Binding a surface made largely of β-strands poses a double chemical problem: exposed backbone groups need hydrogen-bond partners to replace water, while the nonpolar side chains beside them need a cover of matching shape. The target here, a CheW-like domain-containing protein from Desertifilum, presented such a surface to an 85-residue minibinder. All structures and mutation effects below were computed, not measured.

Target sequence: MLTLICYIGNERYAIDAQRVVEVIPLVELKKLAYSSPNANSESENSPNYIAGLLNYRGQIVPVIDLSQLLFGTPARPYLSTRIVITQYPGEDAAFYLLGLIAERLSDTLNIQPAAWMNPGIQLDNAPFLGEIVTDEQGMIQQLKIESLLLQTHAKRLMAGEGED

Starting binder: MSKLEKAKELAIKKGYKYLESAESVNIYLKNKNLELDGKLIKVKKVKILVFDFDDKVSVFAFFTYKGKEYEEEITFEEFLKIIEQ

Here is the predicted structure of the unmutated complex.
Amino acid sequence: MLTLICYIGNERYAIDAQRVVEVIPLVELKKLAYSSPNANSESENSPNYIAGLLNYRGQIVPVIDLSQLLFGTPARPYLSTRIVITQYPGEDAAFYLLGLIAERLSDTLNIQPAAWMNPGIQLDNAPFLGEIVTDEQGMIQQLKIESLLLQTHAKRLMAGEGED
Amino acid sequence: MSKLEKAKELAIKKGYKYLESAESVNIYLKNKNLELDGKLIKVKKVKILVFDFDDKVSVFAFFTYKGKEYEEEITFEEFLKIIEQ
């Protein structure tokens, strides 16, 4: 599997390059802070790991902050911090676009399918964490693009429906 | 001239569809001869991803051949041979 390697905290993660449309620099996003002025259901308005919306070539694309998602702290805006534009399957055989803010996105690896190992521990709140491979630098964990941004939330954004 | 800028210029010169940013370019090629397992094959469509991260250039090729999907990491020089066809 061809992969892009990034860091979240001090750990390496692998993004399937087949799902990658483009890598762009970190740019300013339209924030979703509007969902908070209503304050009626703050815990359910928008997940804090949504960094914002991107106008990507005329299409509105939600962007996830992977550091916020995994460790509750925003990605640092270094030169090596980038947005990975990915495609993921939606309903009706359509593909939807999803941006990922990833730190230290500066390496690629071709990881043999047989090298992936089950971690033996499943975190209920992190279904997007996949199998692990070990190299001389330590462990690399797969990020499952399809499991990122729950399909219900992505479906709501794409359909324009305001379901709560 | 960076390898990324050269890839963009070749896509423009040859009239291929492309998507570009500061650190990557996607190029959609048609009717190319590729090397697969030491054999030359002809494919109808190839998606090329070029990444340039801090002087590290990576090139990925995605294509279908005889109904099977392939993904190959190639060198920038191999990419140049393909796009110049």
């Amino acid at each position: 599997m061809l992969t892009l390697i990034c860091y979240i905290g001090n750990e390496r993660y692998a993004i399937d390059a087949q799902r990658v449309v483009e890598v762009i620099p970190l740019v300013e996003l339209k924030k979703l802070a509007y969902s908070s002025p209503n304050a009626n259901s703050e815990s359910e308005n928008s997940p804090n790991y949504i960094a914002g919306l991107l106008n990507y070539r005329g299409q509105i694309v939600p962007v996830i902050d992977l550091s916020q998602l995994l460790f509750g702290t925003p990605a640092r805006p270094y030169l090596s911090t980038r947005i990975v534009i990915t495609q993921y399957p939606g309903e009706d055989a359509a593909f939807y676009l999803l941006g990922l803010i990833a730190e230290r996105l500066s390496d690629t690896l071709n990881i043999q399918p047989a090298a992936w190992m089950n971690p033996g521990i499943q975190l209920d709140n992190a279904p997007f964490l996949g199998e692990i491979v070990t190299d001389e630098q330590g462990m690399i964990q797969q990020l499952k693009i399809e499991s990122l941004l729950l399909q219900t939330h992505a479906k709501r954004l794409m359909a324009g429906e305001g379901e709560d | 001239m960076s390898k990324l800028e050269k890839a963009k210029e070749l896509a423009i010169k040859k009239g291929y569809k492309y998507l570009e940013s500061a650190e990557s370019v996607n190029i959609y090629l048609k009717n190319k001869n590729l090397e697969l397992d030491g054999k030359l094959i002809k494919v109808k469509k190839v998606k090329i991803l070029v990444f340039d991260f801090d002087d590290k250039v990576s090139v990925f090729a995605f294509f279908t051949y005889k109904g099977k999907e392939y993904e190959e990491e190639i060198t920038f020089e191999e990419f140049l041979k393909i796009i110049e066809q």

In the starting model, binder Ser24 and Asn26 hydrogen-bonded to the target's backbone at Val23 and Val21, while binder Phe51, Phe53, Phe60 and Phe62 covered nearby side chains. This design was the first running best.

The E73H variant was predicted to bind the target less tightly than the running best. Binder Glu73 had only grazed target Leu2, Thr108 and Asn110, and the variant could not be placed reliably. Histidine removed a negative charge, but such faint contacts did not explain the loss.

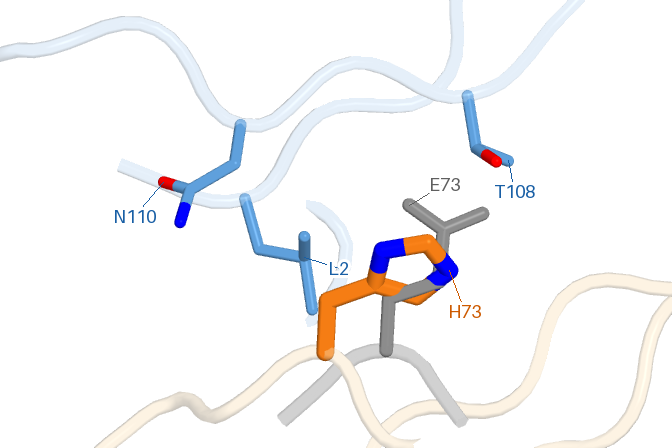
E73H, with the old side chain in gray, the new one in orange, and target Leu2, Thr108 and Asn110 in blue. Only one of the repeated predictions is pictured each time, with dashes for its possible hydrogen bonds; the description keeps to bonds found in a majority of the models.

The modelled interaction made by the E72N variant lost strength against the running best. Binder Glu72 had merely brushed target Leu2, and with the shorter, neutral asparagine the binder's position became uncertain. Again, the contacts offered no clear cause.

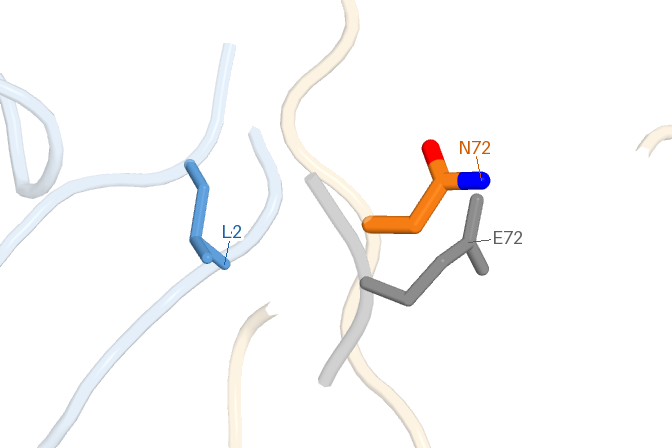
E72N beside target Leu2.

With F53D in place, predicted binding fell. Binder Phe53 had rested against target Val23, Arg82, Leu105 and Ser106. Aspartate could in principle pair with the arginine, but no dependable complex emerged. A small carboxylate, costly to strip of water, was probably a poor substitute for a broad nonpolar ring.

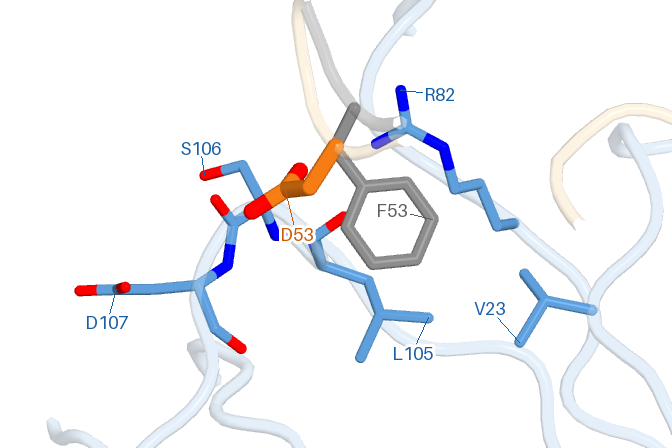
F53D overlaid on the earlier design's pose, with target Val23, Arg82, Leu105, Ser106 and Asp107.

Next to the running best, the L19D/E69T variant was predicted to bind worse. Binder Leu19 had leaned on target Arg57, and binder Glu69 had hydrogen-bonded to target Gln18. The new contacts could not be defined. Lost packing or threonine's shorter reach might have been responsible, and this variant did not separate them.

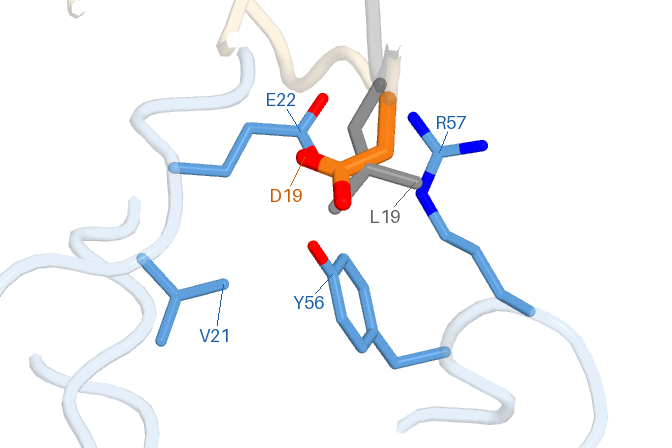
L19D from the double mutant, overlaid on the earlier design's pose, with target Val21, Glu22, Tyr56 and Arg57.

For F60L, computed binding held about steady. Binder Phe60 had covered target Leu2, Ala17 and Thr108. Leucine kept Leu2 and Thr108 but gave up Ala17, while binder Glu73 gained a hydrogen bond to target Thr108. A smaller hydrophobe therefore seemed adequate, though the starting design remained the running best.

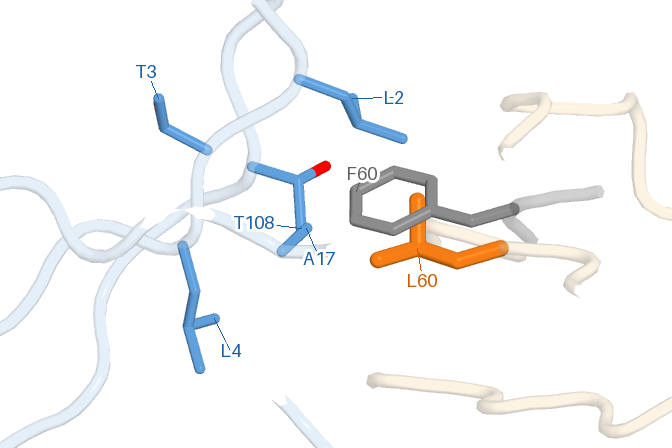
F60L among target Leu2, Thr3, Leu4, Ala17 and Thr108.

The K47Y variant was expected to bind less tightly than the running best. Binder Lys47 had sat at the fringe of target Gln18, Val20 and Gln87. A rigid, uncharged ring may have fitted less easily than flexible lysine, but without a trustworthy model of the variant the cause stayed open.

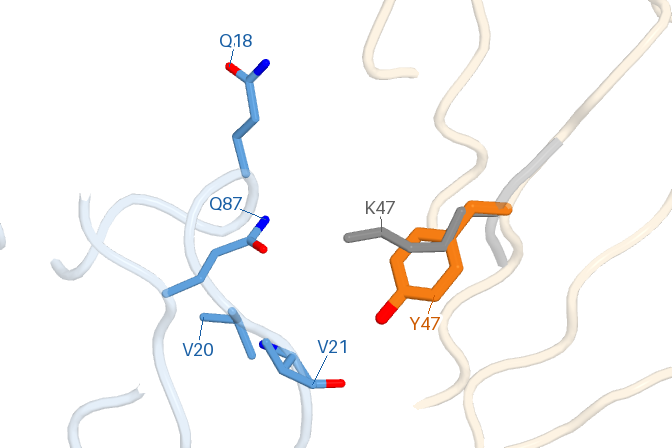
K47Y overlaid on the earlier design's pose, with target Gln18, Val20, Val21 and Gln87.

The predicted interaction of the N26L variant was weaker than that of the running best. Binder Asn26 had hydrogen-bonded to the backbone of target Val21, which a leucine side chain cannot do. The variant's placement was uncertain, but covering a polar backbone group without offering it a partner was a plausible cost.

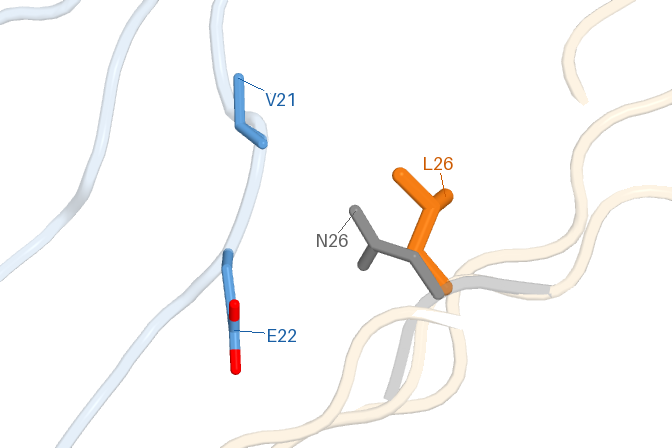
N26L overlaid on the earlier design's pose, with target Val21 and Glu22.

With L19D alone, predicted binding dropped, so this mutation did not need E69T to do harm. No reliable bound arrangement appeared, despite the opposite charges of aspartate and target Arg57. Arginine also has a hydrocarbon stem and a flat face, and packing against it with leucine was apparently worth more than an added charge.

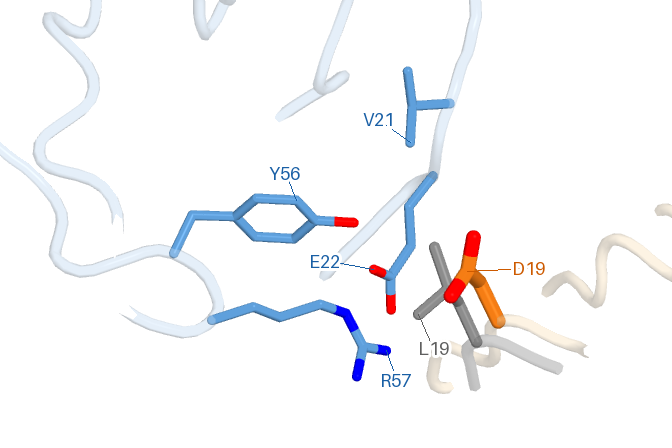
L19D near target Val21, Glu22, Tyr56 and Arg57.

Next to the running best, the F51L variant was predicted to bind far better, and it was carried forward. Binder Phe51 had touched target Leu4, Val20 and Val23, whereas leucine kept only Leu4. Elsewhere, the backbone hydrogen bond to target Arg57 passed from binder Glu20 to Lys17, and binder Leu19 met target Tyr56. Binder Ser21 traded its packing with target Glu22 and its bond to the Val23 backbone for contact with Pro25. The smaller, more flexible side chain may have let the whole face settle more comfortably.

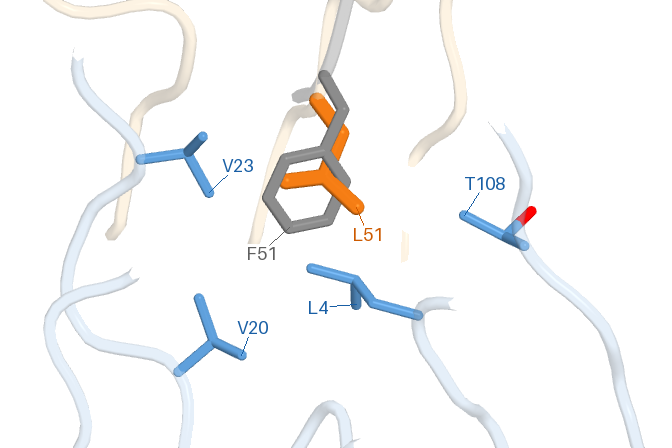
F51L among target Leu4, Val20, Val23 and Thr108.

For N26T, computed binding improved, making this the new running best. Binder Asn26 had by then been hydrogen-bonding to the backbone of target Val20 and Val21 and resting against Val21. Threonine kept just the Val21 bond. Binder Leu19 and Glu20 returned to target Arg57, and binder Ser21 to the target's Val23 backbone, replacing the contacts gained with F51L. Threonine favors β-strands and, unlike leucine, offers a hydroxyl, so it plausibly suited both its own strand and the target's backbone.

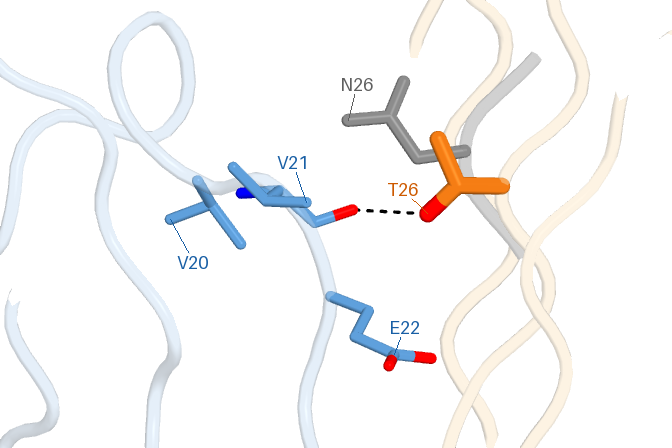
N26T beside target Val20, Val21 and Glu22.

The E20A/F60L variant was predicted to bind more tightly than the running best, and both mutations were kept. Binder Ala20 retained the backbone hydrogen bond to target Arg57 and also bonded to target Glu22, perhaps helped by the removal of a like charge. Binder Leu60 held target Leu2 but not Ala17 or Thr108, and binder Leu51 left target Leu4. F60L had been neutral earlier, hinting at a role for E20A, but the background had changed and neither could take sole credit.

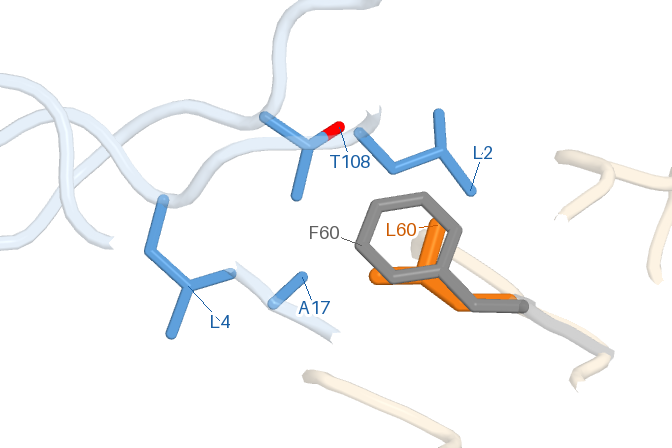
F60L from the E20A/F60L variant, with target Leu2, Leu4, Ala17 and Thr108.

The modelled interaction made by the E23Y variant roughly kept the strength of the running best, and the mutation was not adopted. Like binder Glu23, tyrosine lay against target Val23, Ile24, Pro25 and Arg82. It exchanged the Arg82 salt bridge for a hydrogen bond to the backbone of target Leu79, while binder Leu51 lost touch with target Val23. The gains and losses appeared to cancel.

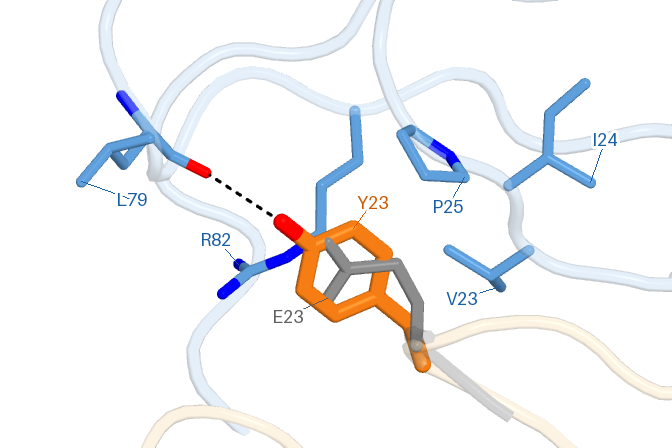
E23Y with target Val23, Ile24, Pro25, Leu79 and Arg82.

With A20K/T26D in place, predicted binding fell sharply. Binder Ala20 had bonded through its backbone to target Glu22 and Arg57, and binder Thr26 to the backbone of target Val21. The variant yielded no credible complex. Aspartate is a poor strand former whose charged side chain cannot donate a hydrogen bond, and lysine might have been repelled by Arg57. Either or both could have mattered.

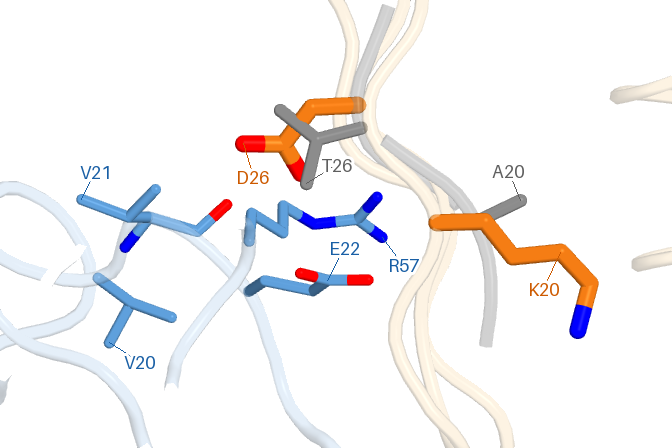
A20K/T26D overlaid on the earlier design's pose, with target Val20, Val21, Glu22 and Arg57.

Compared with the running best, the E73A variant was predicted to bind far worse. Binder Glu73, peripheral at the start, by then hydrogen-bonded to target Thr108. Alanine's methyl group could not do that, and the binder's placement became unclear. The bond was probably only part of the story, since histidine had also hurt before it formed.

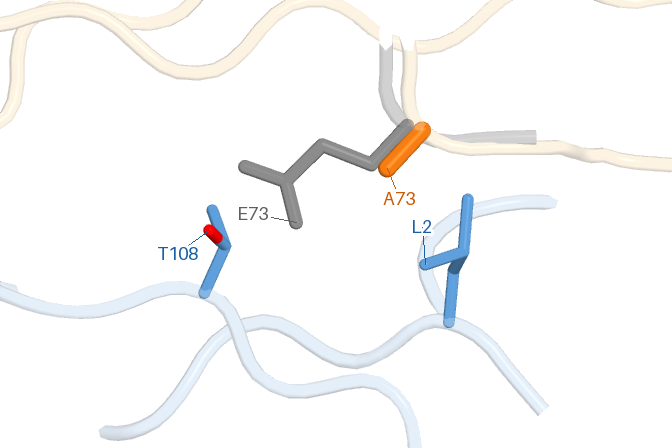
E73A overlaid on the earlier design's pose, with target Leu2 and Thr108.

For F62H, computed binding worsened. Binder Phe62 had spanned target Leu2, Ala17 and Gln18, but histidine reached only Gln18. Binder Ser58 also lost its hydrogen bond to target Thr108, and binder Glu71 its contact with target Met1. The smaller, more polar ring likely covered this patch poorly and loosened its surroundings.

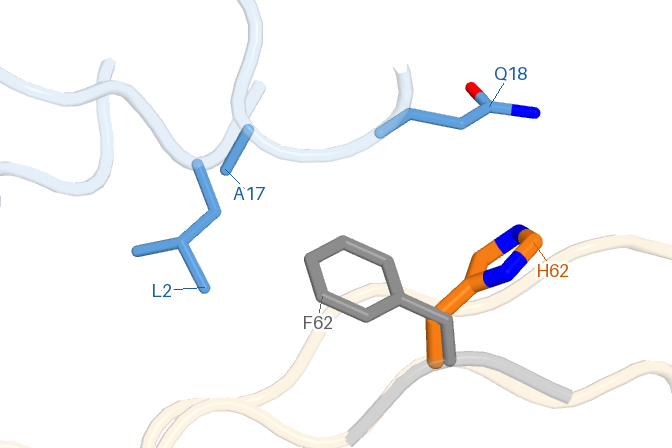
F62H beside target Leu2, Ala17 and Gln18.

The best design overall carried E20A/N26T/F51L/F60L. Its interface was modelled with confidence, and it was predicted to bind far better than the start.

Final binder: MSKLEKAKELAIKKGYKYLASAESVTIYLKNKNLELDGKLIKVKKVKILVLDFDDKVSVLAFFTYKGKEYEEEITFEEFLKIIEQ

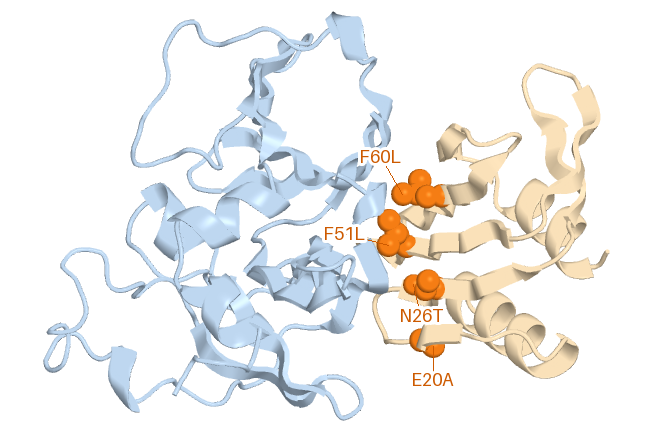
The final complex, with the target in pale blue, the binder in pale orange and the mutated side chains as orange spheres.

For this target, the predictions favored a binder that satisfied the backbone from Val20 to Val23 with hydrogen bonds. Binder Ser21, Ser24, Thr26 and Lys47 did so, while the backbone of binder Ala20 engaged target Glu22 and Arg57. At binder position 26, a small, neutral hydrogen-bonding side chain did best.

Alongside that strand, the predictions favored nonpolar cover of the appropriate size: binder Leu19 against target Arg57, leucine rather than phenylalanine at binder position 51, binder Phe53 over target Val23 and Leu105, and binder Phe62 over target Leu2 and Ala17. Binder position 60 accepted leucine or phenylalanine, and position 23 glutamate or tyrosine. They also favored keeping binder Glu73 near target Thr108, and binder Glu72 for reasons the contacts did not reveal. The binder changes to avoid were aspartate at 19 or 53, leucine at 26, tyrosine at 47, histidine at 62, the A20K/T26D pair, and loss of the glutamate at 72 or 73.